# Shaping a nanobody against a carboxymuconolactone decarboxylase family protein

The target is a carboxymuconolactone decarboxylase family protein from Paenibacillaceae.

Target sequence: MQNHMPKMVESYHHFTAECFREGALSASEKQLIALGISLINNNEVCTYYHVEEALQHGATQEQVLEAAAVAAALGGGHAMSQGVTRVQEALHQAGKTVQ

Starting nanobody, numbered sequentially along the chain: QVQLQESGGGLVQAGGSLRLSCAASAAISDFLIVGWYRQAPGKERAAAAAATHRGIIFAADSVKGRFTISRDNAKNTVYLQMNSLKPEDTAVYYCAADYTPGHEPDYWGQGTQVTVSS

Predicted starting complex, target first:
């Protein structure tokens, strides 16, 4: 799909990058919001990405887990357990890299 | 503008291995996520394995421990090593790359067929 509309994809990429820049919300706060959205949408790949990006922009592991908890509260029990497992796995991978 | 081209698919017996390659026309280091998706007959396309640009790896539960994604920035190529293949792994495998996290990948390859016979 995107391979057919390169100018549209480039414009969307620029828009998205601007949305995530530091502003009234910090870059880490924006990544935590995106994590919550990824969990609600059951986007497995983006869940890992946004955990990584939140940490890179200064979020703590506790803040990441709280964002996941908010998404779990809205997303229901079964989806919550799968999403939390993916967040914990991403945190584990990031901790190994940092250590 | 970005072209992704898969190779390495084919017919293999259960228990066998294949290595898929995805050559990119742009630097793979510029993508925030690269990955392999697959679509089995009658099923929706789903992520099999993906890697973030900082090295965090996703693998679907059904392939964890058997599939390994890697990249070679010098050759501008993403790989999927598939070991211990099962008939359930039969699918069209697509390379994908993403500048824009939080939704479907921005760029897709044409797909390569992997068929695992019993």
């Amino acid at each position: 799909m995107q391979n057919h509309m390169p100018k549209m994809v480039e414009s969307y990429h620029h828009f998205t990058a601007e949305c995530f820049r530091e502003g009234a919300l910090s870059a880490s706060e924006k990544q935590l919001i995106a994590l919550g959205i990824s969990l609600i949408n059951n986007n497995e790949v983006c869940t890992y990405y946004h955990v990584e990006e939140a940490l890179q922009h200064g979020a703590t592991q506790e803040q990441v887990l709280e964002a996941a908890a908010v998404a779990a509260a809205l997303g229901g029990g079964h989806a919550m357990s799968q999403g939390v497992t993916r967040v914990q796995e991403a945190l584990h991978q990031a901790g190994k890299t940092v250590q | 503008q970005v072209q992704l081209q898969e190779s390495g698919g084919g017919l293999v017996q259960a228990g066998g291995s294949l290595r898929l390659s995805c050559a990119a026309s742009a630097a793979i280091s510029d993508f925030l996520i690269v990955g392999w998706y697959r679509q089995a007959p009658g099923k929706e396309r789903a992520a099999a394995a993906a890697a973030t640009h900082r090295g965090i790896i996703f693998a679907a539960d059904s392939v964890k421990g058997r599939f390994t994604i890697s990249r070679d920035n010098a050759k501008n190529t993403v790989y999927l090593q598939m070991n211990s293949l099962k008939p359930e792994d039969t699918a069209v495998y697509y390379c994908a790359a993403d500048y824009t996290p939080g939704h479907e990948p921005d760029y897709w390859g044409q797909g390569t067929q992997v068929t695992v016979s019993s």

All structures and binding changes described here are computed predictions, not experimental observations.

## CDR2 and the base of CDR3

The first mutant has methionine in place of Arg54 and lysine in place of Ile56, both in the binder's CDR2. Arg54 forms a salt bridge with target Glu53 and lies against Glu52 and Gln56, while Ile56 touches target Tyr48, Glu52, Gln93 and Ala94. The predicted loss is large, and the starting design remains the current lead. No reliable pose emerges, so the missing charge pair and the crowded site for lysine are only possible causes.

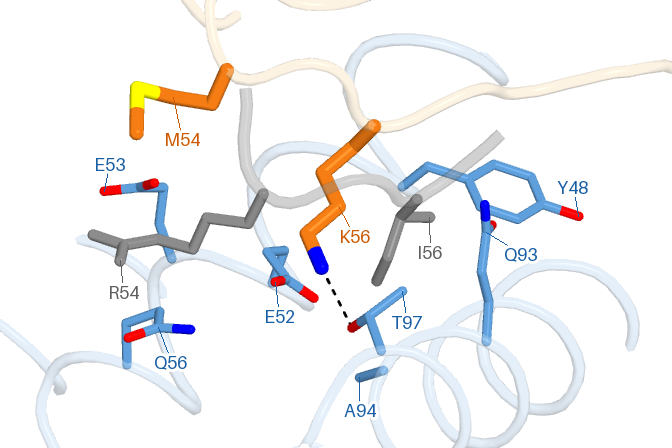
Methionine in place of Arg54 and lysine in place of Ile56 near target Tyr48, Glu52, Glu53 and Gln93, with old side chains gray, new ones orange and target residues blue. Only one of the repeated predictions is pictured each time, with dashes for its possible hydrogen bonds; a bond that most other predictions lack is treated as absent in the text.

Next comes threonine in place of Asp106, a CDR3 residue resting on target Val9. Predicted binding is essentially unchanged, and the edit is left behind. Threonine keeps Val9 and adds a hydrogen bond to target His13, perhaps worth little more than the bonds to water it replaces.

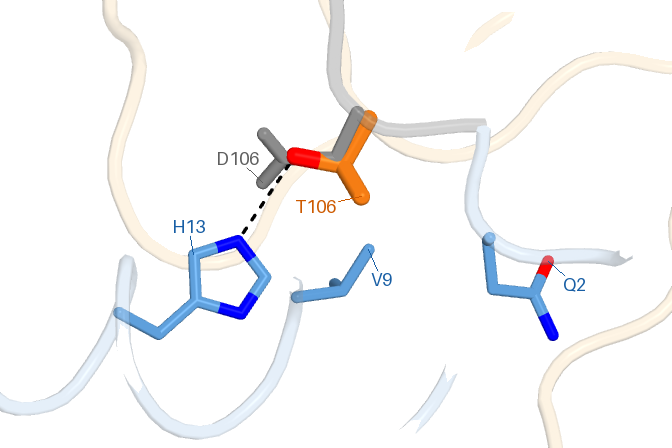
Threonine in place of Asp106, beside target Val9 and His13.

Alanine in place of Ile56 trims the side chain lying among target Tyr48, Glu52, Gln93 and Ala94. This is expected to help, and the mutant becomes the current lead. Alanine still touches Tyr48 and Glu52, its backbone now hydrogen-bonds to Glu52, and binder His53 reaches target Tyr49. The smaller residue probably lets CDR2 settle closer to the helix.

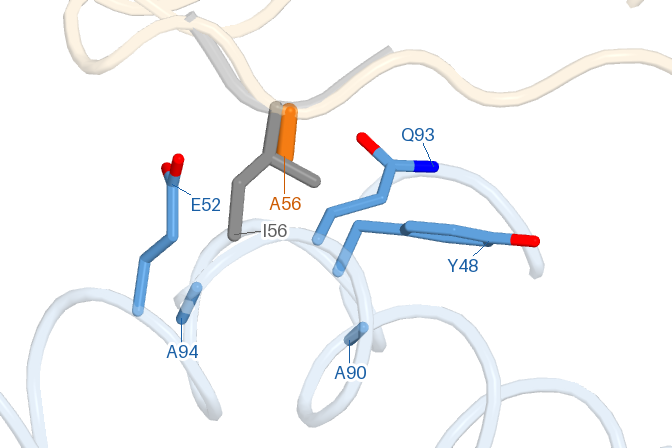
Alanine in place of Ile56, with target Tyr48, Glu52, Gln93 and Ala94.

## The CDR3 tip and the target's acidic helix

Arginine in place of His103 changes a CDR3 residue that leans on target Tyr12. The predicted effect is neutral, so histidine stays. Arginine only grazes target Asn43, to which the backbone of binder Gly102 gains a hydrogen bond. That may be offset as binder Asp106 and Trp108 lose their contacts with target Val9 and Asn3.

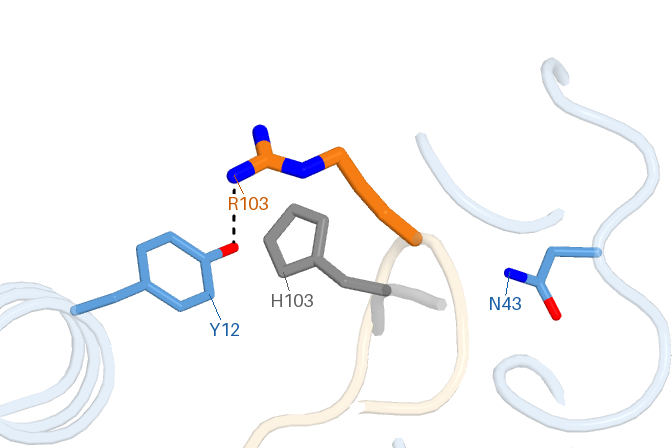
Arginine in place of His103, near target Tyr12 and Asn43.

Another mutant puts aspartate in place of both Arg54, the partner of target Glu53, and Phe58, whose ring covers target Glu44, Val45, Tyr48 and Arg86. It ranks far worse than the current lead and is dropped. The complex cannot be modelled with confidence. Both acids would face glutamates, making repulsion plausible, but their effects cannot be separated.

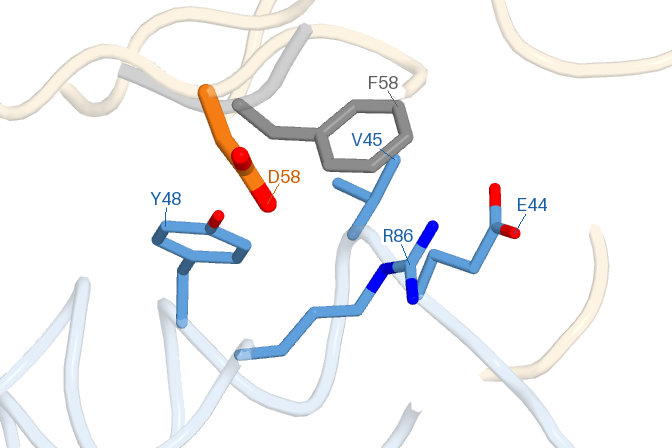
Aspartate in place of Phe58, overlaid on the earlier design's pose beside target Glu44, Val45, Tyr48 and Arg86.

Leucine in place of Ile33 comes together with lysine in place of Arg54. Ile33, in CDR1, spans target Val45 and Tyr49, while Arg54 pairs with Glu53 and hydrogen-bonds to Gln56. The pair is predicted to impair binding and is not kept. Lysine preserves both polar links, but leucine and binder His53 lose touch with Tyr49. Poorer coverage of that tyrosine may be responsible, though either edit could contribute.

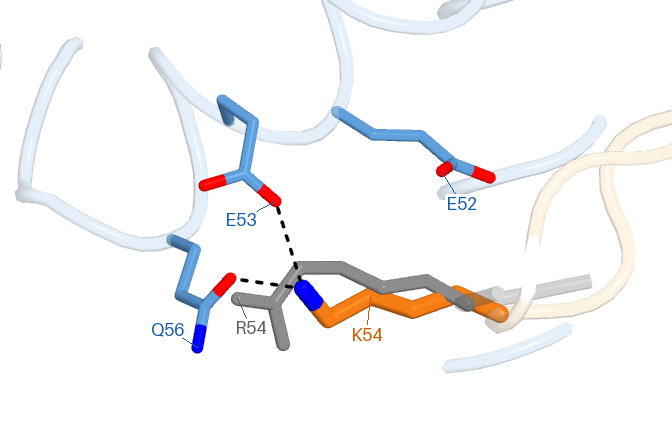
Lysine in place of Arg54, facing target Glu52, Glu53 and Gln56.

Glutamate in place of Arg54, on its own, reverses the charge that meets target Glu52, Glu53 and Gln56. The result is a predicted loss, and arginine stays. Glutamate keeps the contacts with Glu52 and Gln56 but sits close to the negative Glu53, so attraction has probably become repulsion.

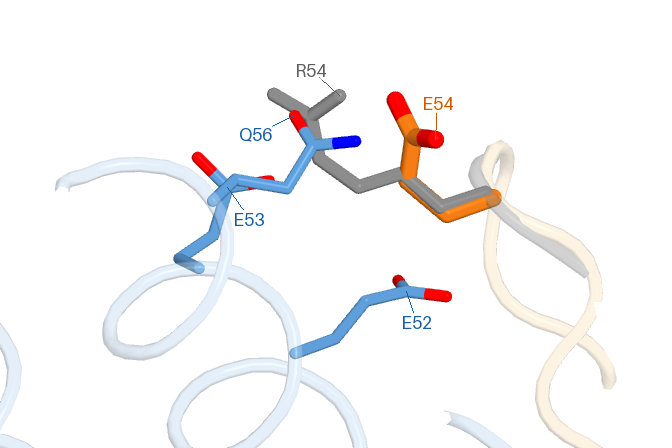
Glutamate in place of Arg54, facing target Glu52, Glu53 and Gln56.

## The front of CDR3 and the target's Val45 patch

Serine in place of Pro101 removes a CDR3 ring that sits against target Thr16 and Tyr49. The predicted effect is positive, and this mutant takes over as the current lead. Serine touches target Phe20 instead, while binder Thr100 leaves target Thr16 and binder His103 leaves target Tyr12. The contacts alone don't explain the gain; releasing proline's backbone constraint may let the loop reseat.

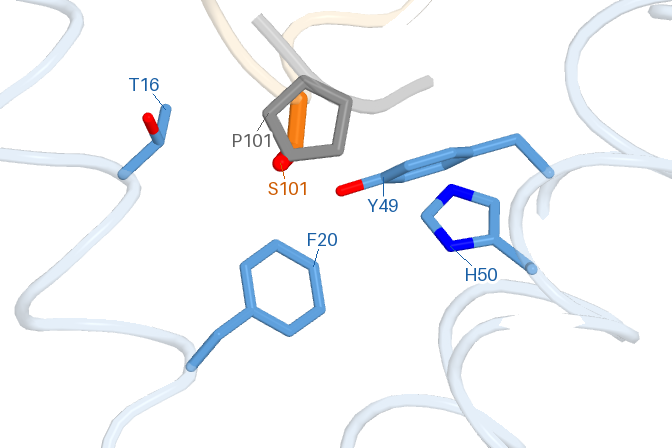
Serine in place of Pro101, among target Thr16, Phe20, Tyr49 and His50.

The same loop now takes phenylalanine in place of Asp98 and serine in place of Thr100. Asp98 has no lasting partner on the target, whereas Thr100 touches its Tyr12 and His13. Together they give a predicted gain, and both join the current lead. Phenylalanine covers target Val45 and Cys46, Ser100 hydrogen-bonds to the His13 backbone, and binder Ser101 bonds to target Tyr49. Burying a nonpolar patch is an attractive explanation, although the credit belongs to the pair.

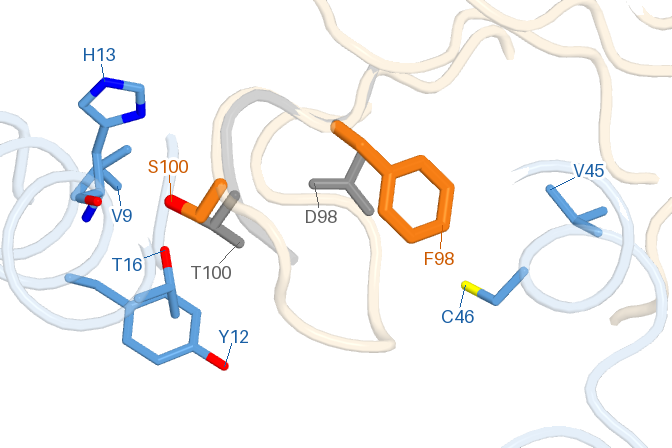
Phenylalanine in place of Asp98 and serine in place of Thr100, with target Tyr12, His13, Val45 and Cys46.

Tyrosine in place of Phe58 and serine in place of Phe98 alter two rings that share target Val45; the first also reaches Glu44, Tyr48 and Arg86, the second Cys46. This is expected to hurt badly, and both phenylalanines remain. Tyrosine hydrogen-bonds to Glu44 but gives up Arg86. Serine makes no stable contact, and its CDR3 neighbors lose hydrogen bonds to target Glu10, His13 and Thr16. Phe98 may therefore brace the loop, though the tyrosine could share the blame.

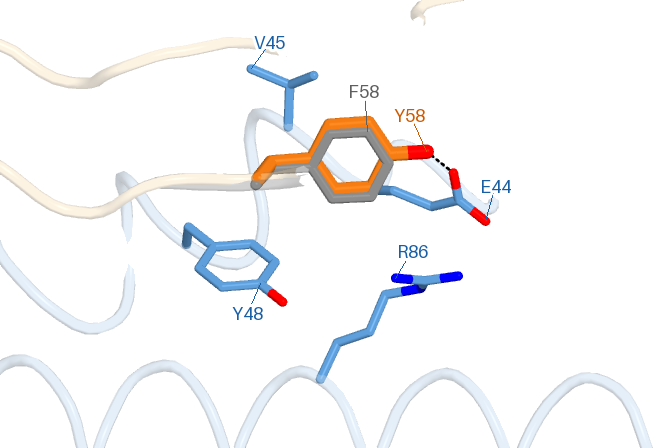
Tyrosine in place of Phe58, against target Glu44, Val45, Tyr48 and Arg86.

## The back of CDR3 and the CDR2 turn

Aspartate in place of Tyr107 exchanges the ring lying on target Val9 for a short acid. The mutant ranks worse and is set aside. Aspartate finds no steady partner, binder Asp106 also slips off Val9, and binder Tyr99 and Ser100 lose hydrogen bonds to target Glu10 and His13. The ring seems to hold CDR3 along this helix.

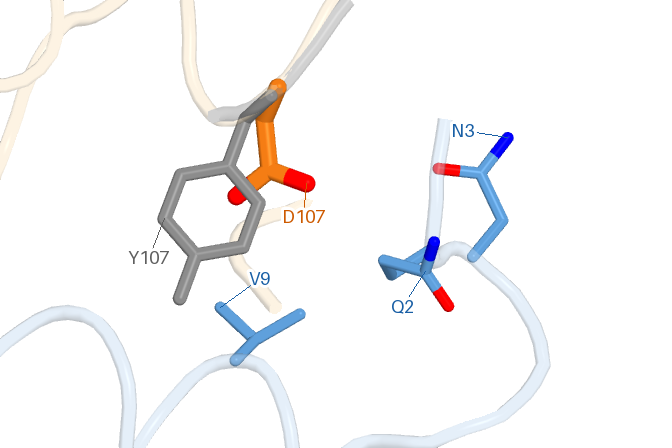
Aspartate in place of Tyr107, near target Gln2, Asn3 and Val9.

In CDR2, valine in place of Gly55 adds a side chain where the binder only brushes target Glu52 and Gln93. The predicted effect is strongly negative, so glycine stays. Valine contacts target Glu52 and Thr97, but the pose shifts, taking binder Thr52 off Glu52 and binder Ala50 off target Val45. The turn probably needs glycine's small size or backbone freedom.

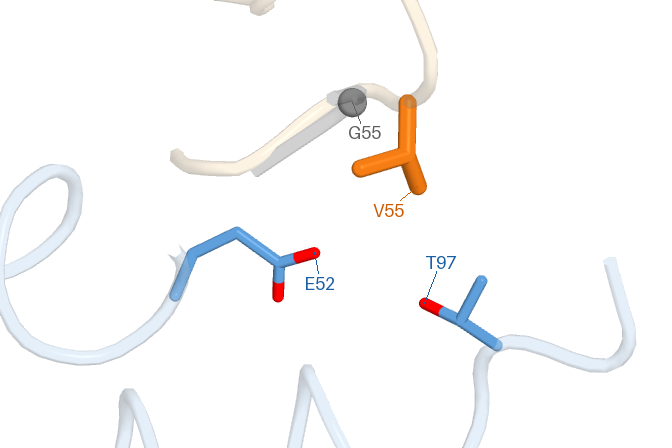
Valine in place of Gly55, beside target Glu52 and Thr97.

The next edit is serine in place of His103. In the current lead, this histidine nestles among target Ile37, Ser38, Cys46 and His50, hydrogen-bonding to Ser38 and His50. The mutant ranks about level and is not adopted. Only the backbone hydrogen bond to target Asn43 survives, and the contacts don't explain why losing the rest costs so little.

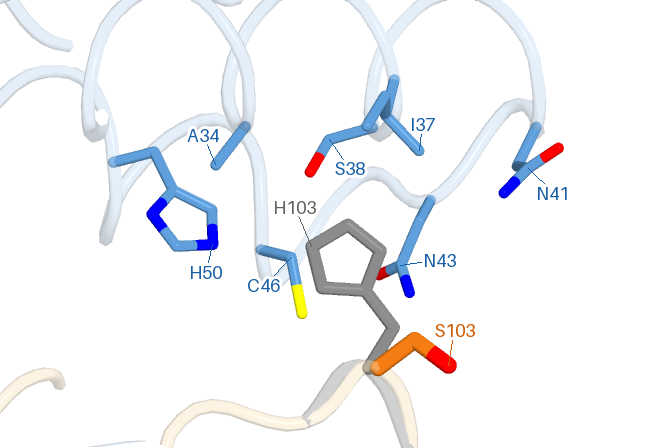
Serine in place of His103, with target Ile37, Ser38, Asn43, Cys46 and His50.

Lysine in place of Tyr107 brings a positive charge to the position over target Val9. It is predicted to impair binding, and tyrosine is retained. Lysine hydrogen-bonds to target Asn3, but the same links to Val9, Glu10 and His13 disappear as with aspartate. Since opposite charges fare alike, the missing ring is the likelier cause.

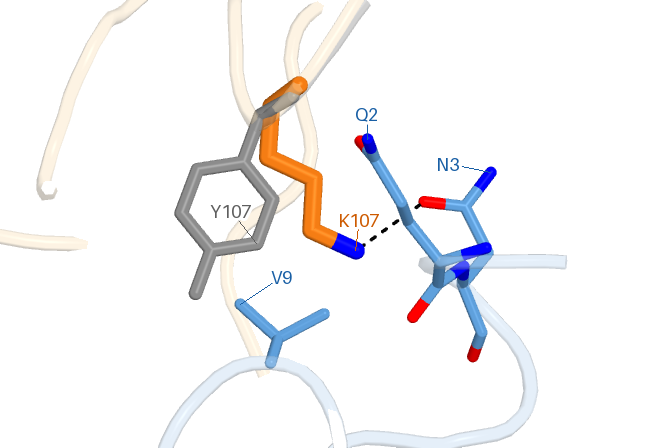
Lysine in place of Tyr107, near target Gln2, Asn3 and Val9.

## Nonpolar contacts and bends in the three loops

Threonine in place of Ile33 is paired with leucine in place of Phe58. Ile33 rests on target Val45 and Tyr49, and Phe58 on Glu44, Val45, Tyr48 and Arg86. A large predicted loss rules the pair out. Threonine scarcely reaches its partners, while leucine keeps all but Arg86. Thinner packing around Val45 is a reasonable explanation, without singling out either edit.

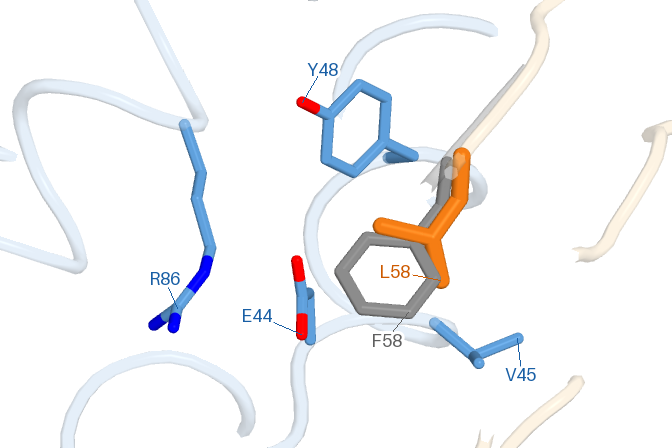
Leucine in place of Phe58, against target Glu44, Val45, Tyr48 and Arg86.

Arginine in place of Pro105 changes a CDR3 residue in only glancing contact with target Gln2. The mutant ranks far worse and is discarded. Arginine has no persistent contact, binder Phe98 comes off target Val45 and Cys46, and binder Tyr99 loses its bond to target Glu10. This proline presumably shapes the loop so that other residues can reach the target.

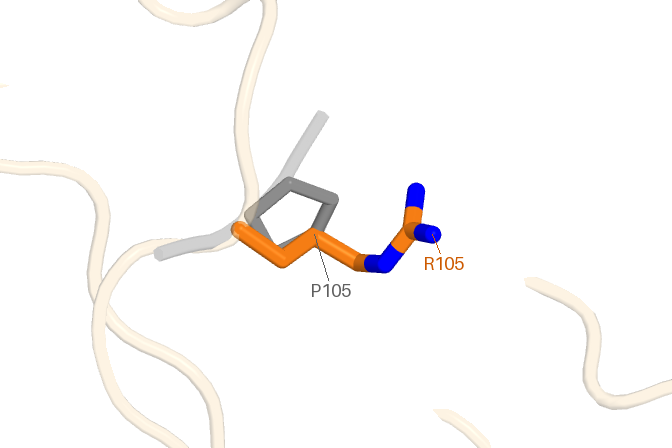
Arginine in place of Pro105, with no target residue near enough to draw.

In CDR1, aspartate in place of Leu32 swaps out a nonpolar neighbor of target Tyr49. The edit is expected to hurt and is not carried forward. Aspartate still touches Tyr49 and even hydrogen-bonds to it, but CDR3 loses contacts with target Glu10, Tyr12 and His13. The new bond may not repay those losses and the cost of partly burying a charge.

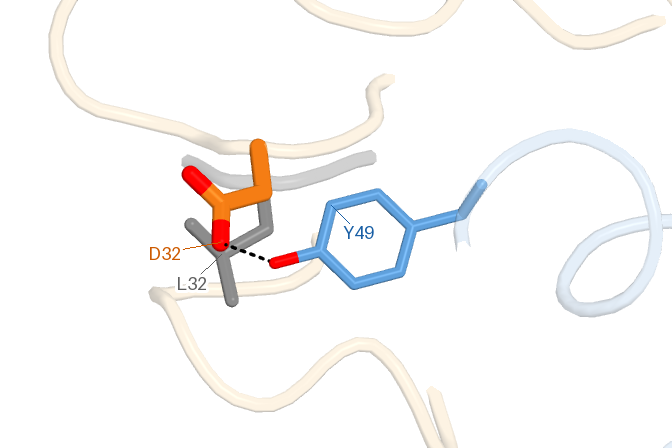
Aspartate in place of Leu32, beside target Tyr49.

Tyrosine in place of Gly55 puts a ring at the turn that skims target Glu52 and Gln93. It is predicted to impair binding severely, and the current lead stands. Tyrosine lies on Glu52, but binder Thr52 loses its hold on that residue, and binder His53 loses its bond to target Glu53. As with valine, added bulk appears to displace the neighbors.

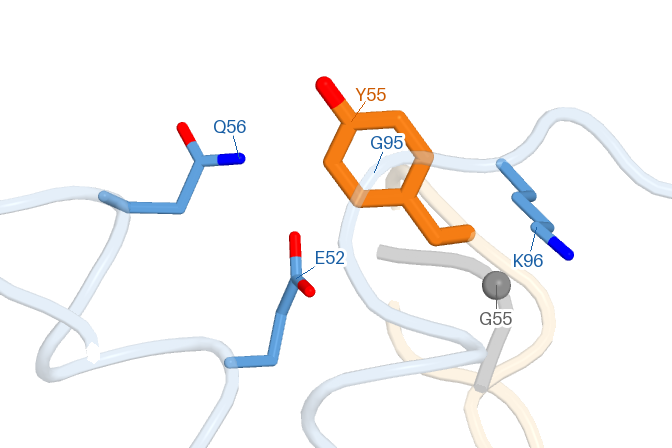
Tyrosine in place of Gly55, near target Glu52, Gln56, Gly95 and Lys96.

Tryptophan in place of Ala56 comes with histidine in place of Ser100. Ala56 touches target Tyr48 and Glu52, and Ser100 touches target Tyr12 and His13. The predicted loss is large, and neither edit is kept. Tryptophan spreads over target Val51, Glu52, Ala90, Gln93 and Ala94 but forfeits Tyr48 and the backbone bond to Glu52, while histidine loses His13. Either larger residue could be preventing a close fit.

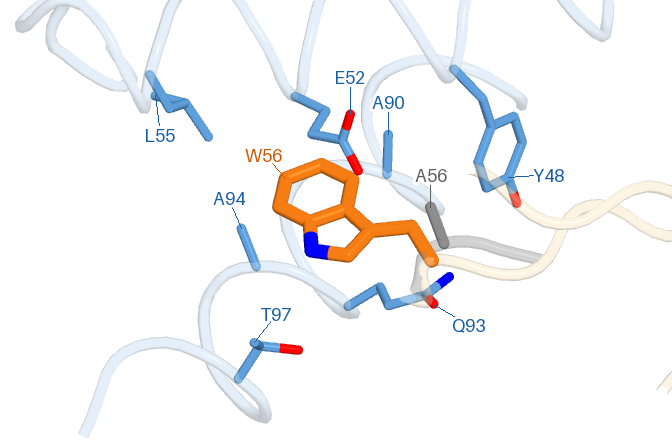
Tryptophan in place of Ala56, among target Tyr48, Glu52, Ala90, Gln93 and Ala94.

## The whole interface

The best design carries alanine in place of Ile56, phenylalanine in place of Asp98, and serine in place of both Thr100 and Pro101. It ranks far better than the start, and its interface is predicted with confidence.

Final sequence: QVQLQESGGGLVQAGGSLRLSCAASAAISDFLIVGWYRQAPGKERAAAAAATHRGAIFAADSVKGRFTISRDNAKNTVYLQMNSLKPEDTAVYYCAAFYSSGHEPDYWGQGTQVTVSS

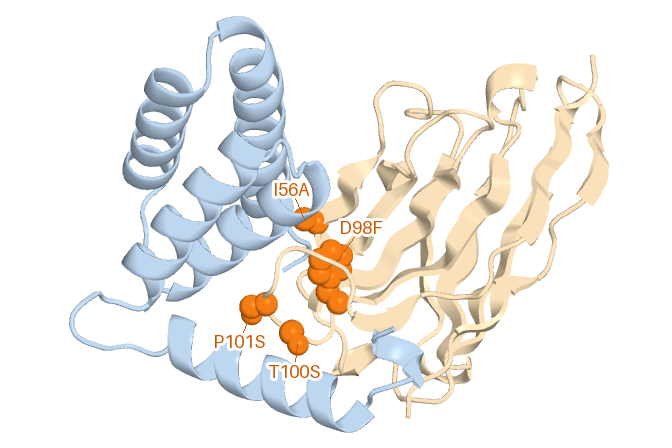
The final complex, with the target pale blue, the binder pale orange and side chains that differ from the start as orange spheres.

The predictions favor nonpolar cover for target Val45, Cys46, Tyr48 and Tyr49, supplied by the binder's aliphatic Leu32 and Ile33 and aromatic Phe58 and Phe98. Beside this patch they favor a compact CDR2, with glycine at 55, alanine at 56, Thr52 hydrogen-bonded to target Glu52, and a positive side chain at 54 facing target Glu53.

In CDR3 they favor serines at 100 and 101, proline at 105, and tyrosine at 107 over target Val9, an arrangement that keeps binder Tyr99 and Ser100 bonded to target Glu10 and His13. Binder positions 103 and 106 tolerate the replacements tried.

The changes to avoid, by these predictions, are bulk in the CDR2 turn, an acid at binder position 32 or 54, either charge at 107, and smaller or more polar side chains over target Val45. A new hydrogen bond or broader contact is not expected to help when it dislodges the rest of a loop.